# Substitutions in a nanobody against a GINS subunit domain-containing protein

The target is a GINS subunit domain-containing protein from Nitrososphaerota: MIRIADSEGVHVTGFELAEVKFTFESAVDVDVAGTKIKAREGEVMNLPRYVAAILEGEKYGQIQEQDMVVELKQAIVKENVQGEFEISTLDEHFYIRLRAYMKKLPETDYDKVESMLYSLLRKRHGKIVRLADSSKLTAELSSKMTVEEREFYVKLHEISSGFTGRIMGGEK

The starting nanobody, numbered sequentially rather than by an antibody scheme, is: EVKLVESGGGLVQPGGSLRLSCAASGSLSGLDDVGWYRQTPGKQRDLVADIDNTDYKVYGDSVKGRFTISRDNTKNTVYLQMNSLKPEDTAVYYCYGLRDFEKVYWGQGTQVTVSS

Predicted complex (target, then binder):
């Protein structure tokens, strides 16, 4: 049985439980994490990602990753509209989906997508730093961020507030 | 450093057509992507259509089959042919260009109103 989450993985559970298309490259008749899987070569099934990942690791087939180039380009464009203290909304699993997609890319396409990702990260990272320095993470702001960004925000705010507290109240 | 100017917006009845144009001050081939976003009041901008430097085209779900993006590199102009217009297509339409996957240039926007 695969553990679904630790404290950092709670929000990633939705990614691991989401159904993905899996293409079998061999016939199988196995039990994976409590799920019986019987398929022929060439068959396509919708499976929970954590099941599909085990099958892929055992070389029974491949996960069909959704193309994310359009979504990534549009994230860059949308983020350019917002001011320094406003962040555009990203799907909470955006980065983990993007990394899964990127792992399947040929090297030339990988470099291009990586450059796009750096462009987006630079912009959003700067905004998150400024916002986290100013205030606690609100529910509204949290709903616009990925799971990784929410964790970063909270930790950064704690560090920033702790520094200010030491200066204003003195270090013990 | 790229200036984009939209034209062709206006008032049209449902089922009608409009063609939007976006003239660029520089070479379109220097941009990775050019296209159109639209915005209704109180909402963020939504993708309408995008064409990249290899002529690969992408459309928003609500406009697929009704809208066609094209470009003319000799005129440095991007076009959006909008057919079978619906009241929900009413919005301000913004031309944009993306350079080096970082810089985004926006036009001033042109109003399209679909009303019976």
């Amino acid at each position: 049985m695969i553990r679904i989450a630790d404290s950092e993985g709670v929000h990633v559970t939705g990614f691991e439980l989401a159904e993905v298309k899996f293409t079998f490259e061999s016939a199988v008749d196995v039990d994976v994490a409590g799920t019986k899987i019987k398929a022929r070569e060439g068959e396509v099934m919708n499976l929970p990602r954590y099941v599909a990942a085990i099958l892929e690791g055992e070389k029974y087939g491949q996960i069909q990753e959704q193309d994310m180039v359009v979504e990534l380009k549009q994230a860059i464009v949308k983020e350019n509209v917002q001011g320094e203290f406003e962040i555009s909304t990203l799907d909470e699993h955006f980065y983990i989906r993007l990394r899964a997609y990127m792992k399947k890319l040929p090297e030339t396409d990988y470099d291009k997508v990586e450059s796009m990702l750096y462009s987006l990260l630079r912009k959003r990272h700067g905004k998150i730093v400024r916002l986290a320095d100013s205030s606690k993470l609100t529910a509204e702001l949290s709903s616009k961020m990925t799971v990784e960004e929410r964790e970063f925000y909270v930790k950064l705010h704690e560090i920033s507030s702790g520094f200010t507290g030491r200066i204003m109240g003195g270090e013990k | 450093e790229v200036k984009l100017v939209e034209s062709g917006g206006g008032l049209v009845q449902p089922g009608g057509s409009l063609r939007l144009s976006c003239a660029a001050s520089g070479s379109l081939s220097g941009l990775d992507d050019v296209g159109w976003y639209r915005q209704t009041p109180g909402k963020q901008r939504d993708l309408v259509a995008d064409i990249d430097n290899t002529d690969y085209k992408v459309y928003g779900d609500s406009v697929k089959g009704r809208f066609t993006i094209s470009r003319d590199n000799t005129k440095n102009t991007v076009y959006l042919q909008m057919n079978s217009l619906k009241p929900e297509d009413t919005a301000v339409y913004y031309c944009y260009g993306l350079r080096d996957f970082e810089k985004v240039y926006w036009g001033q926007g042109t109003q399209v109103t679909v009303s019976s």

All structures and outcomes here are computed predictions, and experiments might show otherwise.

## Round 1: D33->F + V58->T + K103->I

In the binder, D33 of CDR1 forms a salt bridge with target K73, V58 of CDR2 rests against target V70, and K103 of CDR3 has no lasting partner. Prediction places D33->F + V58->T + K103->I above the starting design, and the variant becomes the incumbent.

In a shifted pose, F33 lies against target K73 and M116, T58 hydrogen-bonds to K73, and I103 remains unengaged. Framework contacts also rearrange, with binder Q44 gaining a hydrogen bond to target K78. Added nonpolar burial may help, but no single substitution can be credited.

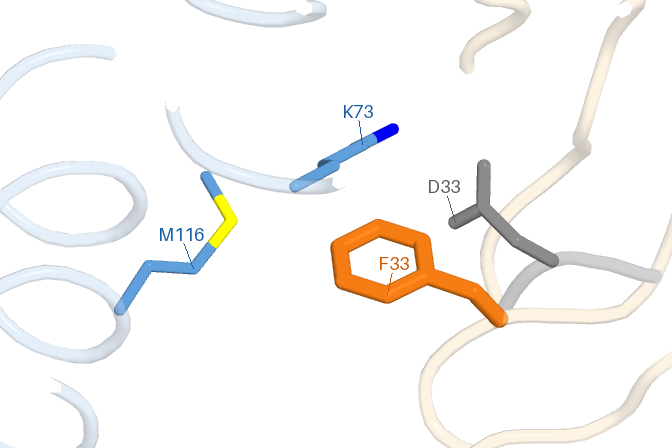
D33->F with target K73 and M116, showing the old side chain in gray, the new in orange and target residues in blue. Throughout, dashed lines are the polar contacts of just the one model drawn; the discussion ignores those that don't recur across predictions.

## Round 2: F33->E + D52->E + T58->Q

Binder F33 and T58 both meet target K73, while D52 of CDR2 pairs with target K112. Following F33->E + D52->E + T58->Q, the nanobody is expected to bind far less tightly, and the incumbent stays. No reliable pose emerges, which suggests that acidic side chains are not enough to suit these lysines.

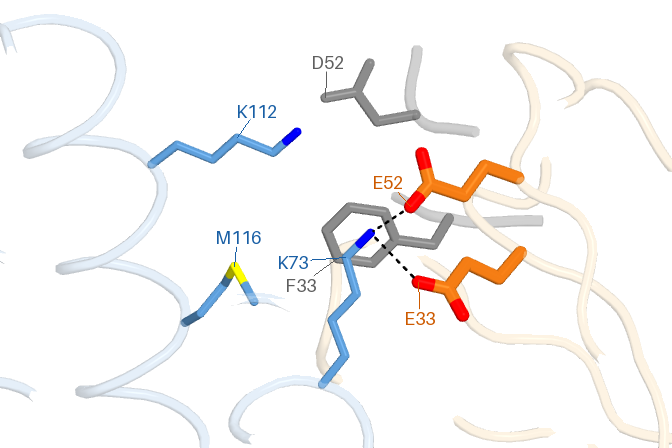
F33->E + D52->E with target K73, K112 and M116.

## Round 3: T58->D

Binder T58 lies along target K73 and hydrogen-bonds to it. With T58->D, the modelled interaction is severely undermined, and threonine is retained. The aspartate forms a salt bridge with target K73 and touches V70, but framework residues Y37, Q44 and L47 each lose a contact. The new charge pair seems not to repay the disturbance elsewhere.

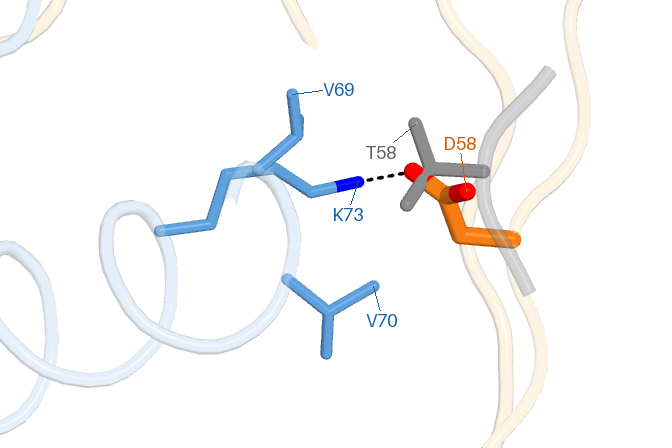
T58->D with target V69, V70 and K73.

## Round 4: F33->E + Y96->R + V104->A

Binder F33 covers target K73 and M116, and Y96 and V104 of CDR3 flank target V77. When F33->E + Y96->R + V104->A is applied, predicted binding worsens sharply, and the set is discarded. The binder cannot be placed with confidence, plausibly because hydrophobic contacts give way to two charges and a smaller side chain.

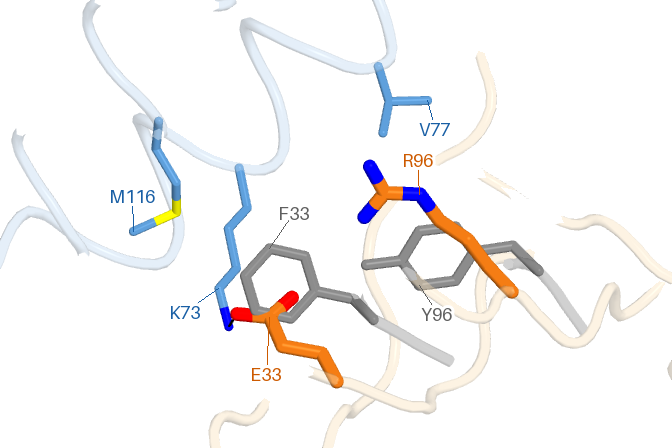
F33->E + Y96->R with target K73, V77 and M116.

## Round 5: F33->I

F33->I alone replaces the binder ring that spans target K73 and M116. The substitution greatly compromises predicted affinity and is not kept. Isoleucine still touches K73 but misses M116, and binder L47 and T58 lose their packing against K73. Hydrophobicity alone appears insufficient, and the reach or flat face of the ring probably matters.

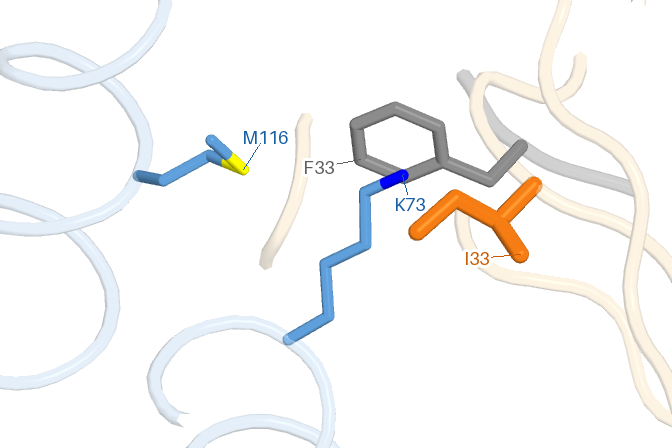
F33->I with target K73 and M116.

## Round 6: F101->G

F101 of CDR3 sits against target S115, M116 and S119, with a backbone hydrogen bond to S119. Computation ranks F101->G far below the incumbent, which stands. No dependable pose is found. Glycine removes the side chain and probably loosens the loop as well.

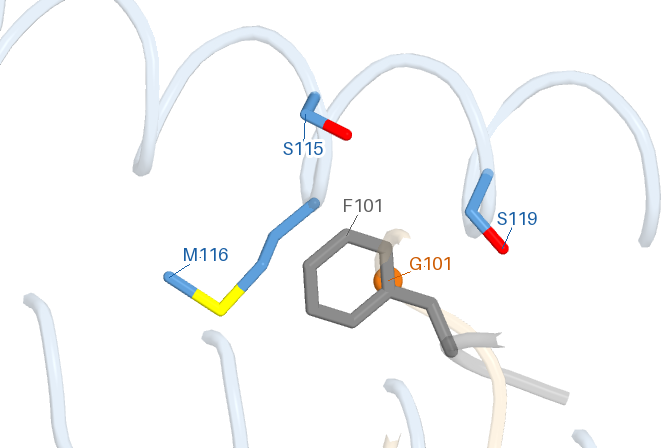
F101->G with target S115, M116 and S119.

## Round 7: F33->W + Y96->R + F101->V

Binder F33 and F101 both touch target M116, and binder Y96 meets target V77. After F33->W + Y96->R + F101->V, much weaker binding is expected, so none is adopted. Without a credible pose, crowding at 33, charge at 96 and lost reach at 101 all remain possible causes.

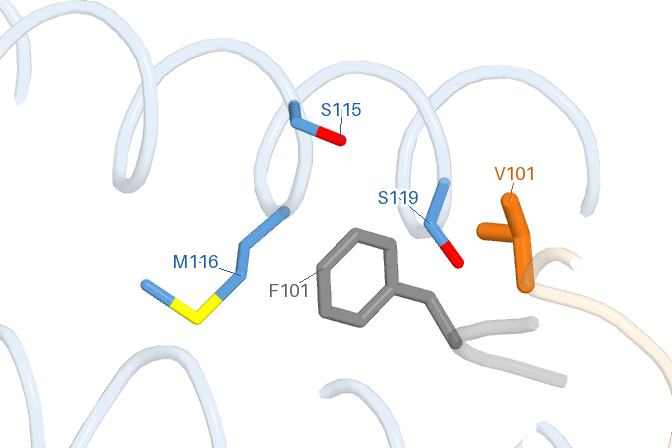
F101->V with target S115, M116 and S119.

## Round 8: Y56->R + L98->P + F101->W

Y56 of CDR2 grazes target K112, L98 of CDR3 grazes target I76, and binder F101 covers target S115, M116 and S119. Owing to Y56->R + L98->P + F101->W, the computed interaction is badly weakened, and the incumbent remains. The placement is uncertain. Arginine might repel K112, proline might distort the loop, or tryptophan might be too bulky.

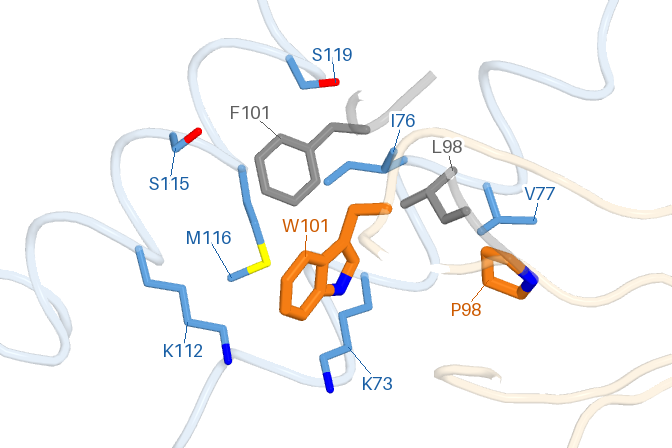
L98->P + F101->W with target K73, I76, V77, K112, S115, M116 and S119.

## Round 9: D100->Q

D100 of CDR3 only brushes target S119. Under D100->Q, predicted binding worsens, and aspartate stays. Glutamine makes no persistent contact, and so small a change at the interface does not explain the decline.

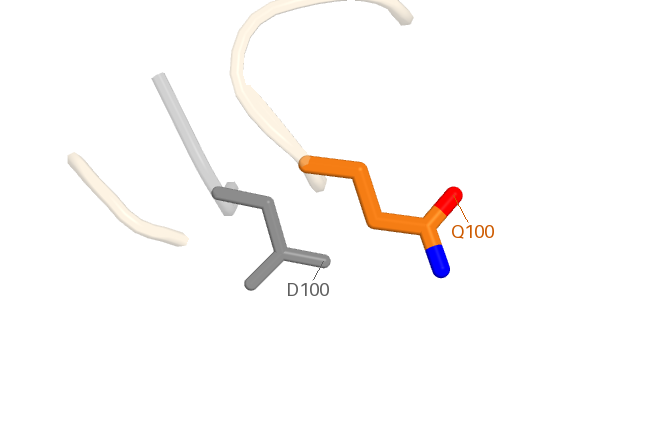
D100->Q, with no target residue near enough to draw.

## Round 10: D52->A

D52->A removes the binder carboxylate that pairs with target K112. The substitution severely compromises modelled affinity and is rejected. No trustworthy pose remains after this single change, suggesting that the salt bridge anchors CDR2.

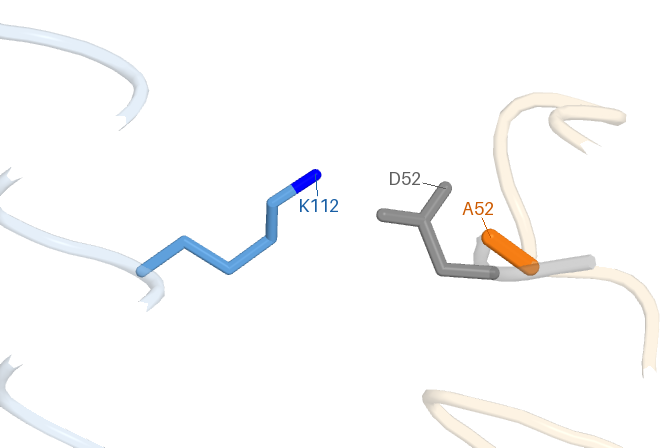
D52->A with target K112.

## Round 11: F101->M

F101->M exchanges the binder ring on target S115, M116 and S119 for a flexible thioether chain. Prediction places the variant above the incumbent, which it replaces. M101 keeps the packing and backbone hydrogen bond at target S119 and adds a backbone hydrogen bond to target N80, although binder E102 loses a salt bridge with target R122. Methionine may let the loop settle better while still supplying nonpolar bulk.

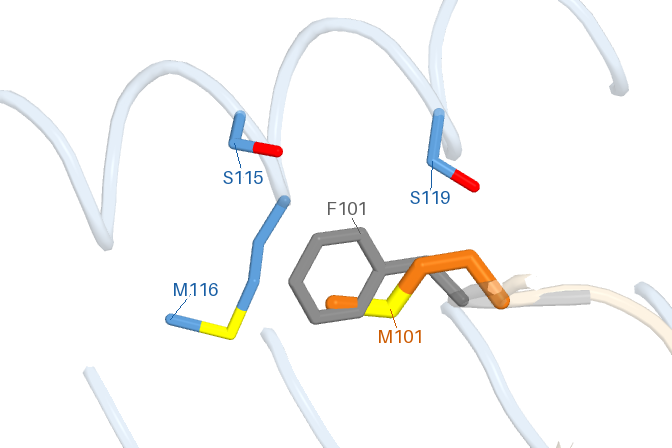
F101->M with target S115, M116 and S119.

## Round 12: T54->P

T54 of CDR2 makes marginal contact with target K112. Following T54->P, the nanobody is expected to bind about as tightly as the incumbent, which is retained. Proline has no steady partner, but binder D52, N53 and M101 gain contacts with target K73, K112 and I76, respectively. The loop apparently tolerates the constraint without profiting from it.

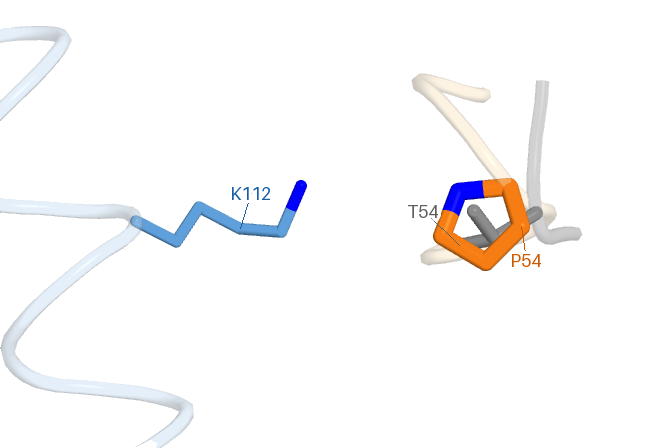
T54->P with target K112.

## Round 13: F33->V + T58->S + Y96->H

Binder F33 and T58 engage target K73, and binder Y96 leans on target V77. With F33->V + T58->S + Y96->H, the predicted interaction is deeply undermined, and the set is dropped. No convincing complex results. All three side chains shrink, so lost packing is a likely cause.

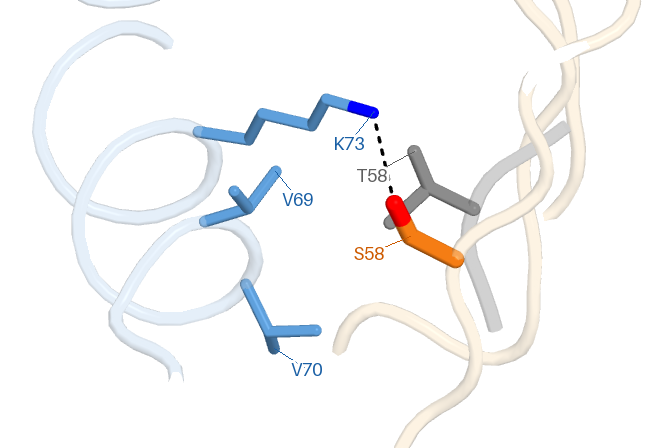
T58->S with target V69, V70 and K73.

## Round 14: S29->L

S29 of CDR1 has no regular contact with the target. When S29->L is introduced, predicted binding roughly holds, and the substitution is not carried forward. Leucine is equally unengaged, presumably because the position lies outside the interface.

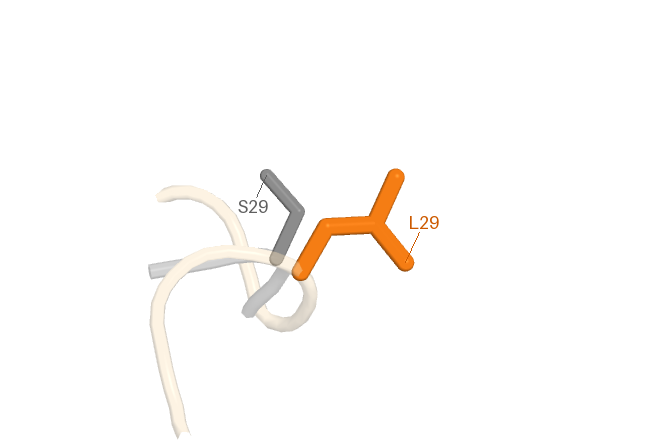
S29->L, with no target residue near enough to draw.

## Round 15: D52->T + Y59->F + E102->Q

Binder D52 pairs with target K112, Y59 of CDR2 skims target V70, and E102 of CDR3 rests on target N80. D52->T + Y59->F + E102->Q sharply reduces predicted affinity and is set aside. The pose is unresolved. Losing the D52 charge could suffice, as round 10 suggests, though the other substitutions may contribute.

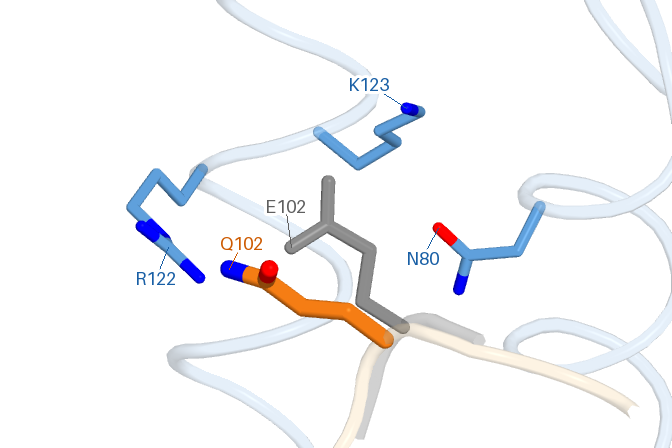
E102->Q, laid onto the earlier design's pose, with target N80, R122 and K123.

## Round 16: Y56->W

Binder Y56 scarcely reaches target D109 and K112. Computation puts Y56->W above the incumbent, and the substitution is adopted. Tryptophan packs against target V69, K73, K112 and M116. Its larger ring probably fills a patch formed by valine, methionine and the aliphatic stems of the lysines.

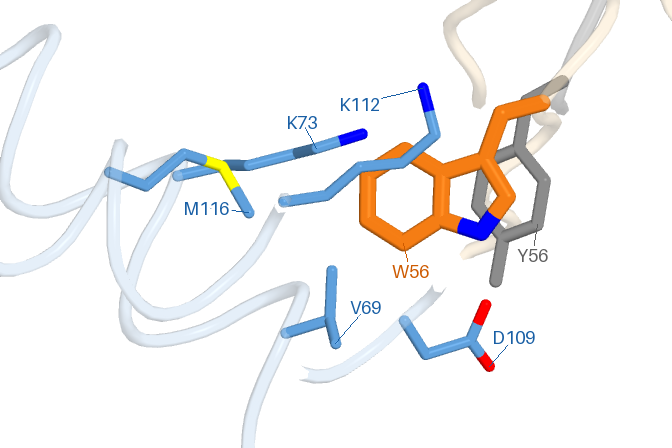
Y56->W with target V69, K73, D109, K112 and M116.

## Round 17: W56->A + T58->D + E102->N

Binder W56 occupies that patch, and T58 meets target V69 and K73. Binder E102 now pairs with target K123 while touching N80. Following W56->A + T58->D + E102->N, far weaker binding is predicted, and the incumbent stands. No reliable pose is obtained. T58->D is already costly alone in round 3, and removing the indole and a salt bridge probably compounds the loss.

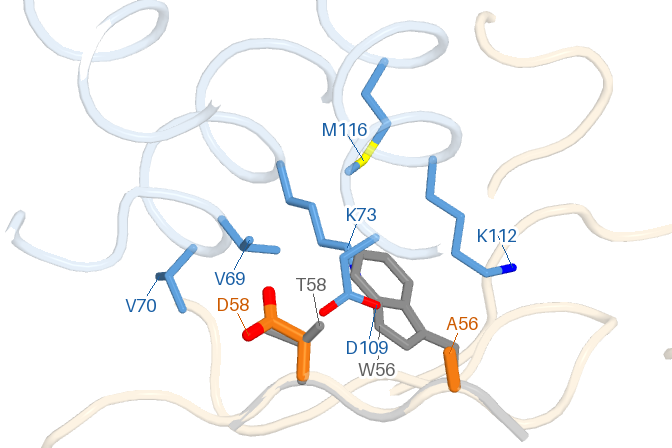
W56->A + T58->D, laid onto the earlier design's pose, with target V69, V70, K73, D109, K112 and M116.

## The resulting design

The best design is that of round 16, which carries D33->F + Y56->W + V58->T + F101->M + K103->I and is predicted to bind far better than the starting nanobody.

Its sequence is: EVKLVESGGGLVQPGGSLRLSCAASGSLSGLDFVGWYRQTPGKQRDLVADIDNTDWKTYGDSVKGRFTISRDNTKNTVYLQMNSLKPEDTAVYYCYGLRDMEIVYWGQGTQVTVSS

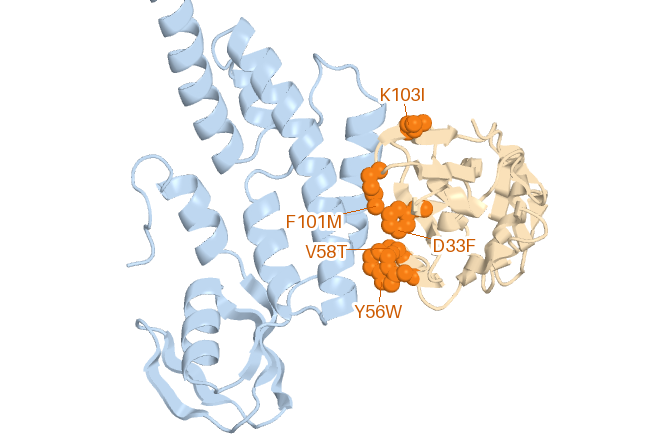
The whole final complex, with the target in pale blue, the binder in pale orange and side chains that differ from the start as orange spheres.

## What the target asks of a binder

The predictions favor a binder that covers the helical surface around target K73, K112 and M116, packing against the lysine stems while offering polar partners to their tips. On the binder, this means phenylalanine at 33, tryptophan at 56, threonine at 58 and aspartate at 52, each supported by a single substitution. At 101 they favor a long nonpolar side chain, methionine ahead of phenylalanine, with backbone hydrogen bonds to target N80 and S119. Aspartate is preferred to glutamine at binder position 100, for unclear reasons.

Binder Y37, Y96, V104 and W106 form a hydrophobic cluster around target V77, while binder L47 covers target V70, K73 and Q74. Binder D50 and E102 pair with target K73 and K123, respectively. None of these binder positions is tested alone, so their importance is inferred mainly from the modelled structure.

The predictions disfavor losing the ring at binder position 33, the charge at 52 or the side chain at 101. They also disfavor aspartate at 58 despite its salt bridge, so a nearby lysine is not reason enough to add an acid.